# Substitutions in a minibinder against tyrosine decarboxylase

A phenylalanine on a loop of the target, tyrosine decarboxylase from flowering plants (Mesangiospermae), sat in the middle of the site addressed by this 94-residue minibinder. To one side lay a helical surface mixing hydrophobic side chains with arginines, and to the other a set of strands carrying another arginine. Every structure and effect described here came from computational prediction, and none was measured.

Target sequence: MWLVLRCYGIQGLRDHIRSHVRMAEAFEKMVKADERFKVVTDRKFALVCFRLRSQDKFGGADKQAANRLNRRLLEEVNAATSGPYMSSATVGGMFILRCAIGSTLTEEHHVSDAWKVVQDQATIILRNN

Starting binder: SNYEDAGEALVDKFLKKVNKAFEFILDDDDITEDEIIAILKKLIKLWDEIVDEIRNAAKDDDEEEAAEDDIYNIEITHDFLEELKTSLEESQSQ

Modelled complex:
């Protein structure tokens, strides 16, 4: 993080905390609004964990296919010039994506722009799948 | 359980503590700067302990790579905690 953040007194500190919480809430809300995605755990401060839902019309029997799509999504988003950097985890055999809000996302329009990249890559991946 | 579940649990543990601490700071109208600094110091110490636990849980090179991803994702929060603490301490000296 190249930008040094400043807080002046208790009110400045509280405002700064609230700003980061609001950005993470906005990102989470955008994920929930896209039916192709699922938020997979409750949001904890600035880390939003999510995944592309299974595309199998027979339910969750095709976990491996869903994991492959989410691995591809991670790779494509991280390779995109303007995309957020994301990481992954596997929890109970389920590959999930993690986006840490606040590092390079300091304003709400940055959050919205980052989500747009994720959405666009998901569209491409699902079309070609 | 393998490393993947253990690492996720450790990340979750740290971030839940951060969430609860921030809720307390935001909700306590009478909280003092010294109390906030003490809370931030405790969270930074917890981060150090969690990082050690994550590294100790990883048993091979693949798990070590996953561990570094977990650490990266909570290091962003650690850096935020340090910035908050430093800014408040500098404000006290003005």
């Amino acid at each position: 993080m190249w930008l040094v953040l400043r807080c002046y007194g208790i009110q400045g500190l509280r405002d700064h905390i609230r700003s980061h919480v609001r950005m993470a809430e906005a990102f989470e809300k955008m994920v929930k609004a896209d039916e192709r995605f699922k938020v997979v755990t409750d949001r904890k401060f600035a880390l939003v964990c999510f995944r592309l839902r299974s595309q199998d019309k027979f339910g969750g029997a095709d976990k491996q296919a869903a994991n492959r799509l989410n691995r591809r999504l991670l790779e494509e988003v991280n390779a995109a010039t303007s995309g957020p950097y994301m990481s992954s985890a596997t929890v109970g055999g389920m590959f999930i994506l993690r986006c840490a809000i606040g590092s390079t996302l300091t304003e709400e329009h940055h959050v919205s722009d980052a989500w747009k990249v994720v959405q666009d890559q998901a569209t491409i991946i699902l079309r070609n799948n | 359980s393998n490393y993947e579940d253990a690492g996720e649990a450790l990340v979750d543990k740290f971030l839940k503590k951060v969430n609860k601490a921030f809720e307390f700071i935001l909700d306590d109208d009478d909280i003092t700067e010294d109390e906030i600094i003490a809370i931030l110091k405790k969270l930074i110490k917890l981060w150090d302990e969690i990082v050690d636990e994550i590294r100790n849980a990883a048993k091979d090179d693949d798990e070590e790579e996953a561990a570094e991803d977990d650490i990266y994702n909570i290091e962003i929060t650690h850096d935020f905690l340090e910035e908050l603490k430093t800014s408040l301490e500098e404000s006290q000296s003005q």

In the starting model, that phenylalanine, F45, met V18, N19 and F22 from the binder's first helix and T77 and F80 from its third. The binder's second helix reached target I10 and L13. Each candidate was made from the working design, meaning the best one so far, and compared with it.

1. The first candidate combined I25W in helix 1 with D69E in helix 3. Binder I25 had hydrogen-bonded through its backbone to target R14, while D69 only grazed target S87 and R98. The predicted effect was strongly negative, and the binder could no longer be placed with confidence. The bulky tryptophan may have been hard to accommodate, but neither substitution could be blamed individually.

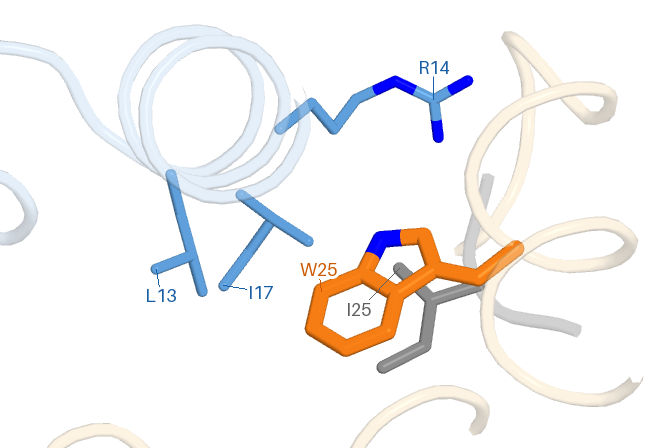
I25W near target L13, R14 and I17, with the old side chain gray, the new one orange and target residues blue. Throughout, dashed lines are the polar contacts of just the one model drawn; some don't hold up in repeat predictions, and the text doesn't count them.

2. D69Q replaced that same aspartate, at the fringe of target S87 and R98, with a longer, neutral amide. Predicted binding was essentially unchanged, so the starting design stayed. The glutamine rested against target S87 and its backbone hydrogen-bonded to R98, while binder I76 gained contact with target A100. The added contacts brought no clear advantage.

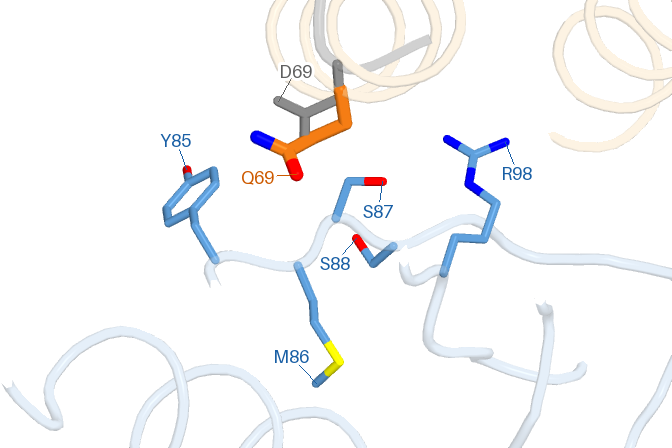
D69Q beside target Y85, M86, S87, S88 and R98.

3. N73R altered a helix 3 asparagine that lay against target L47 and hydrogen-bonded to target S87. This candidate came out far behind in the prediction. The arginine kept the L47 contact but lost the hydrogen bond and pressed against target R98, so repulsion between positive charges was a likely cause. Binder N19 and I76 also lost their contacts with target K44 and S103, respectively.

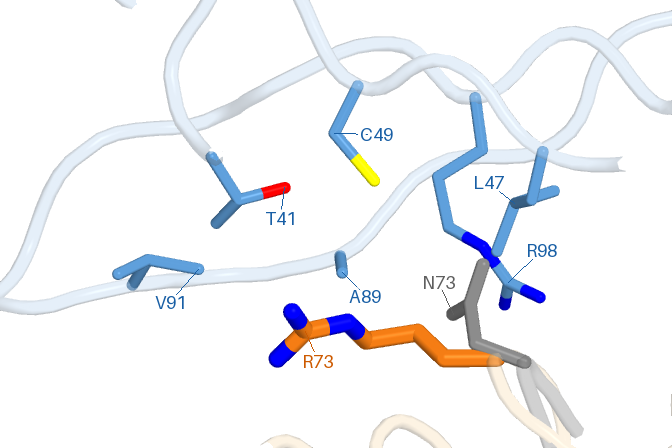
N73R, with the old binder laid onto the new pose, among target residues including L47, V91 and R98.

4. In helix 1, E8D shortened a glutamate that touched target V91 and formed a salt bridge with R98. Predicted affinity held about level, and the substitution was not kept. The aspartate still reached V91 but no longer paired with R98, suggesting that this salt bridge contributed little.

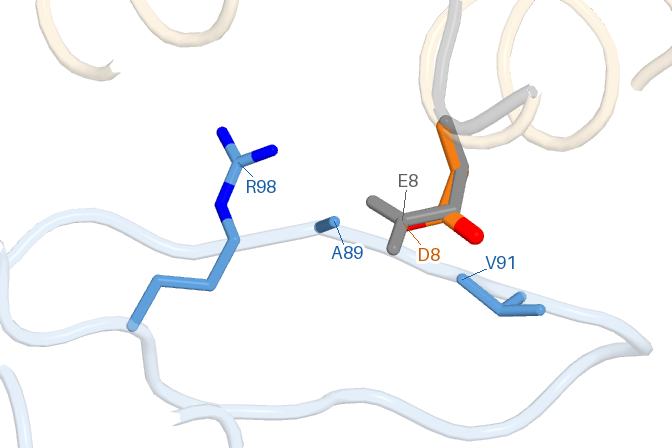
E8D with target A89, V91 and R98.

5. L26W enlarged a helix 1 leucine nestled against target R14, I17 and R18. Predicted binding was weaker. The tryptophan touched the same residues, but farther away binder L84 and L88 lost contact with target H16 and G9, while binder E90 gained a salt bridge to target R6. The larger ring may have shifted how the binder sat on the helical surface.

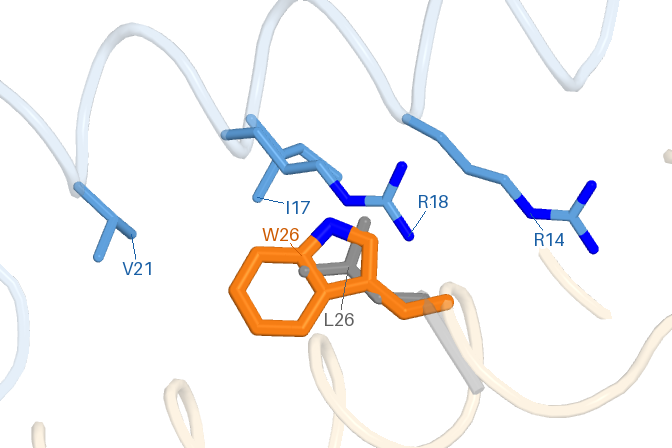
L26W against target R14, I17, R18 and V21.

6. N73A trimmed the asparagine that touched target L47 and hydrogen-bonded to target S87 down to a methyl side chain. The predicted effect was positive, and this became the working design. The alanine contacted target L47 and R98, binder D69 gained hydrogen bonds to target S88 and R98, and binder I76 reached target A100. A small, uncharged residue probably let helix 3 settle against the strands in a way that asparagine and arginine did not.

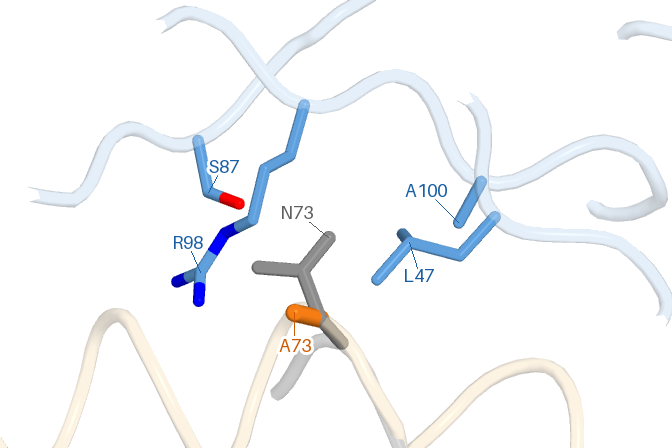
N73A with target L47, S87, R98 and A100.

7. K16D reversed the charge of a helix 1 lysine lying against target K44. The prediction hardly moved, and the lysine stayed. The aspartate also touched K44 but formed no salt bridge, which may be why a seemingly better charge match earned nothing.

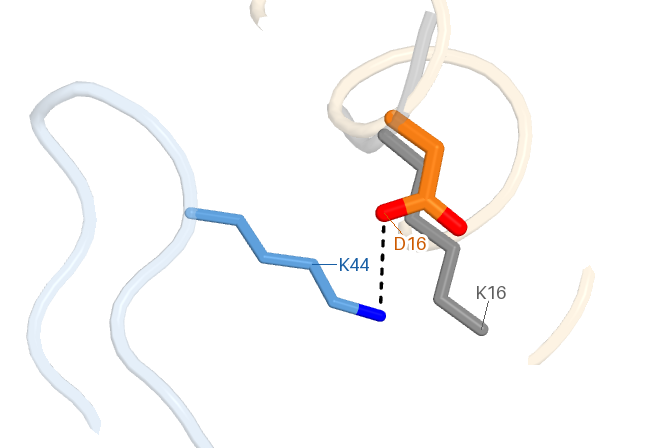
K16D next to target K44.

8. I36V/S87V changed a helix 2 isoleucine that touched target I10 and L13, along with the binder's own S87 in helix 3, then hydrogen-bonded to the backbone of target C7. The pair came out about even in the prediction and was set aside. V36 kept the isoleucine's partners, V87 leaned on C7 without the hydrogen bond, and binder I31 gained contact with target I10. Small gains and losses may have cancelled.

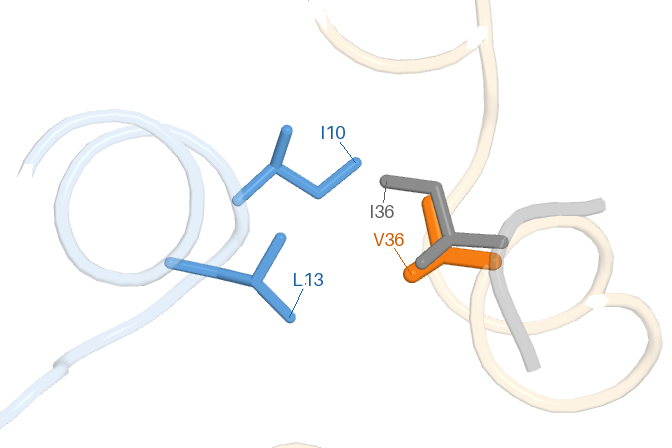
I36V facing target I10 and L13.

9. I31W/D70W placed tryptophans at a binder loop position that brushed target I10 and R14 and at a helix 3 position salt-bridged to target R98. Predicted affinity was much lower. The rings only skimmed I10 and R98, respectively, and although binder D29 gained a salt bridge to R14, binder E4 and E8 left target T90 and V91. Binder D69 also lost its backbone bond to R98. The losses suggested disruption along the strands, though neither substitution was tested alone.

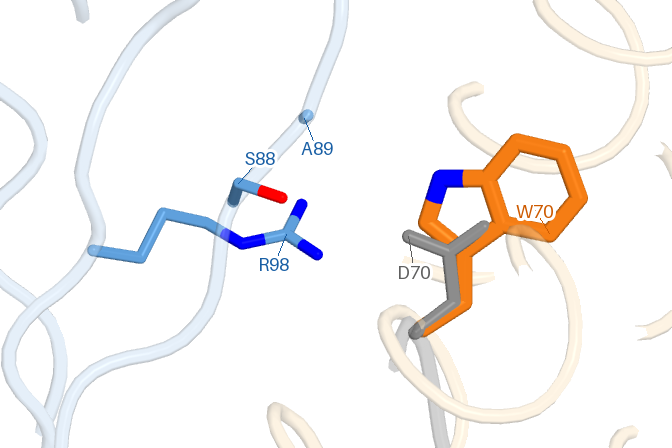
D70W near target S88, A89 and R98.

10. D70N/E83M removed two negative charges from helix 3, where D70 paired with target R98 and E83 lightly touched target H16. The predicted effect was neutral, and neither was retained. N70 hydrogen-bonded to R98, M83 met target W2, and binder D5 gained a hydrogen bond to the backbone of target G92. A neutral polar partner for R98 seemed adequate, unless the other new contacts masked a cost.

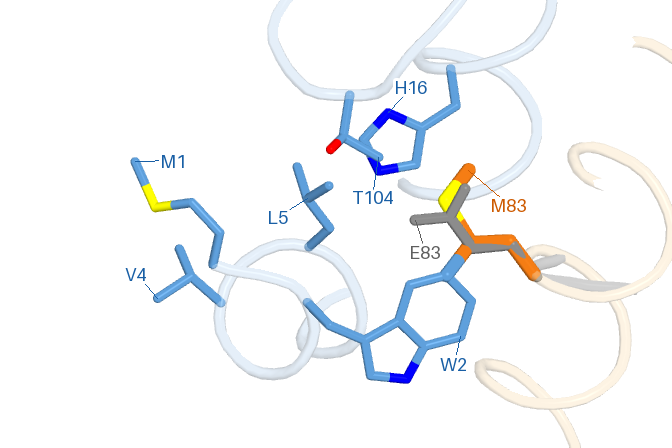
E83M among target residues including W2, L5 and H16.

11. E4Q neutralized a glutamate near the start of helix 1 that rested on target T90. Predicted binding stayed much the same, leaving the working design in place. The glutamine kept that contact, which apparently did not depend on a negative charge.

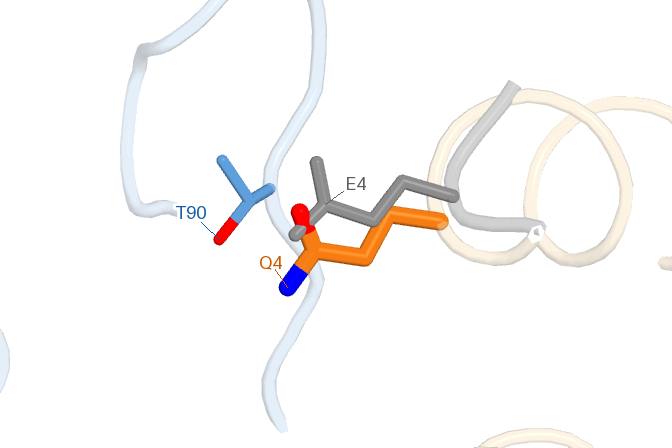
E4Q beside target T90.

12. E4D/D69Q shortened the binder residue on target T90 and replaced D69, which by now touched target S87 and hydrogen-bonded to S88 and R98. The pair was predicted to boost binding and joined N73A in the working design. Both new residues kept their predecessors' contacts, and binder L88 lost touch with target L13, so the contacts did not explain the gain. D69Q alone had been neutral, but that was before N73A, leaving the credit unresolved.

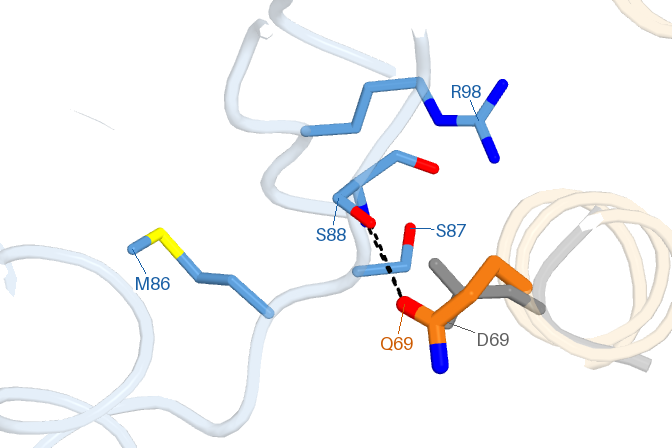
D69Q with target M86, S87, S88 and R98.

13. E64K reversed a charge on helix 3 at a position with no consistent target contact. It made no appreciable difference to predicted affinity and was not carried forward. The lysine likewise stayed clear of the target, presumably too distant for its charge to matter.

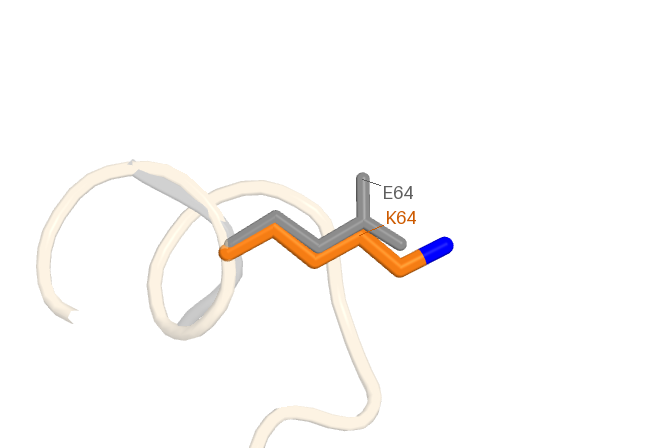
E64K, with no target residue close enough to draw.

14. I76P/E83M changed two helix 3 residues: I76, which lay against target A100 and G102, and E83, which had no lasting contact in this working design. The candidate finished roughly level in the prediction and was not adopted. P76 touched target A100 and S103, while M83 found no steady partner. Proline usually strains a helix, and the contacts did not reveal why it was tolerated here.

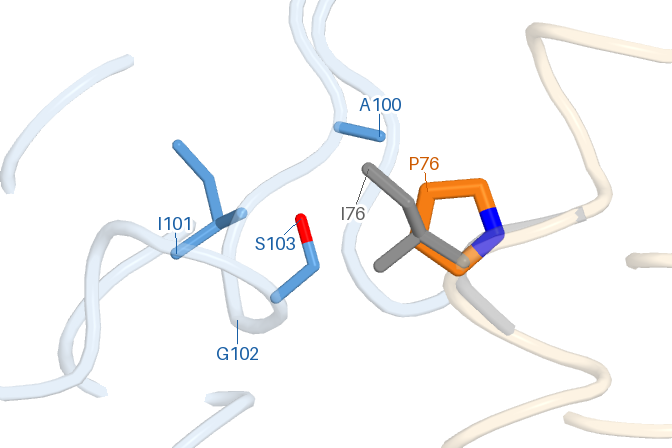
I76P alongside target A100, I101, G102 and S103.

15. N19L put a similarly sized hydrophobic residue in place of the helix 1 asparagine that hydrogen-bonded to the backbone of target F45. It was predicted to diminish binding sharply. The leucine lay against F45 without that bond, binder K16 lost target K44, and binder L88 regained target L13. The amide had probably anchored the target loop through a directional bond that a nonpolar side chain could not supply.

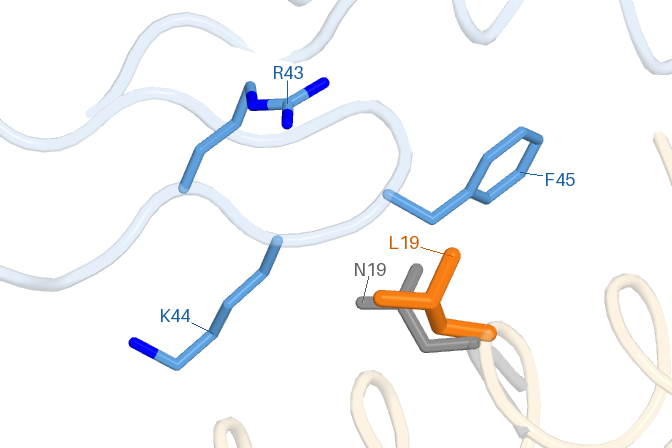
N19L by target R43, K44 and F45.

16. L26D swapped the leucine lying against target R14, I17 and R18 for a short acidic residue. Predicted binding was far weaker, and no reliable arrangement of the complex emerged. Despite the nearby positive charges, this spot probably favored nonpolar contact with I17 and the hydrocarbon stems of the arginines. Together with L26W, the result pointed to a medium-sized hydrophobic side chain.

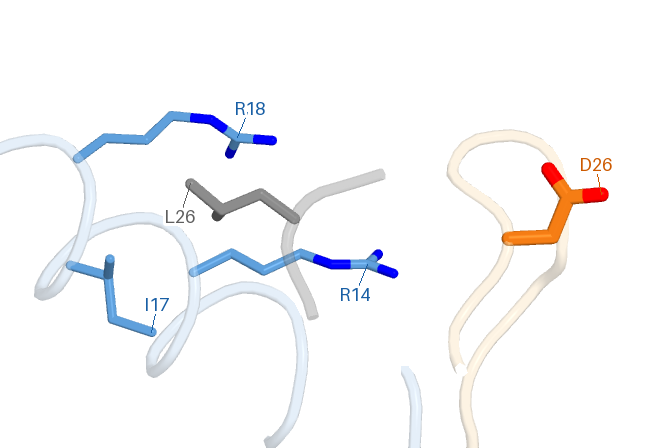
L26D, laid onto the earlier design's pose, with target R14, I17 and R18.

17. I31L/E33I altered the binder loop residue that grazed target I10 and R14, plus a helix 2 glutamate resting on I10. Predicted affinity was about the same, and the pair was dropped. L31 only brushed I10, I33 kept the glutamate's contact, and binder L88 again reached target L13. Extra hydrophobicity at this edge seemed to offer little.

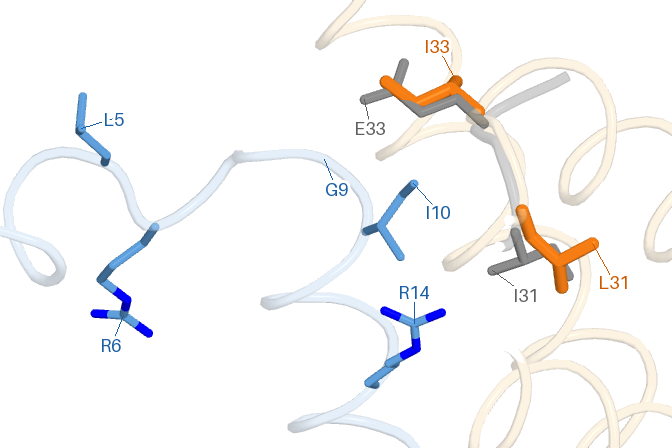
E33I and I31L near target residues including G9, I10 and R14.

18. L15K introduced a positive charge where a helix 1 leucine touched target K44 and L47. The candidate came out behind in the prediction. The lysine kept those contacts and added a hydrogen bond to the backbone of target F45, but binder Q69 lost its backbone bond to target R98. Placing a charge between hydrophobic L47 and positive K44 likely cost more than the new bond returned.

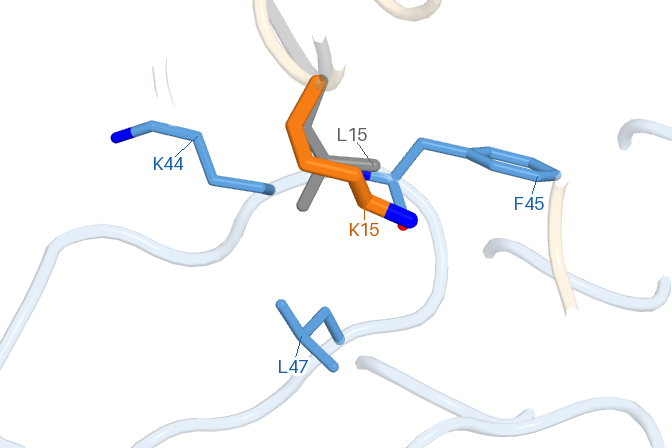
L15K with target K44, F45 and L47.

The best design overall was candidate 12, carrying E4D/D69Q/N73A. It came out far ahead of the starting binder in the prediction, with a confidently modelled interface.

Final binder: SNYDDAGEALVDKFLKKVNKAFEFILDDDDITEDEIIAILKKLIKLWDEIVDEIRNAAKDDDEEEAAEQDIYAIEITHDFLEELKTSLEESQSQ

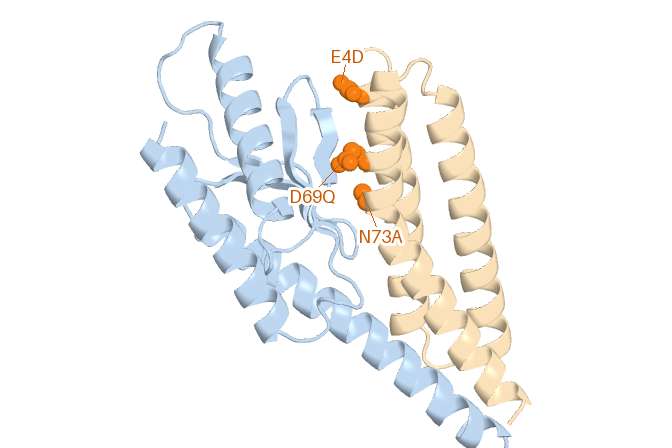
The final complex, with the target pale blue, the binder pale orange and the side chains of E4D/D69Q/N73A as orange spheres.

At the center of the site, the predictions favored hydrophobic contact around a precise polar bond. Binder V18, F22, T77 and F80 surrounded target F45, although their roles were never tested by substitution. Asparagine at binder position 19, bonded to the F45 backbone, was much preferred to leucine, and leucine at 15 was preferred to lysine. On the target's helical surface, leucine at binder position 26 suited R14, I17 and R18 better than a large ring or an acid, with binder I36 and L84 extending the nonpolar contact.

Along the strands, the predictions favored a small, uncharged residue at binder position 73, with polar neighbors at 69 and 70 to engage target S88 and R98. Aspartate at 4 and glutamine at 69 were favored as a pair. The things to avoid were a long positive side chain at 73 beside target R98, charges in place of the leucines at 15 and 26, and loss of the hydrogen bond at 19. Added bulk also called for caution, since every candidate that introduced a tryptophan had weaker predicted binding.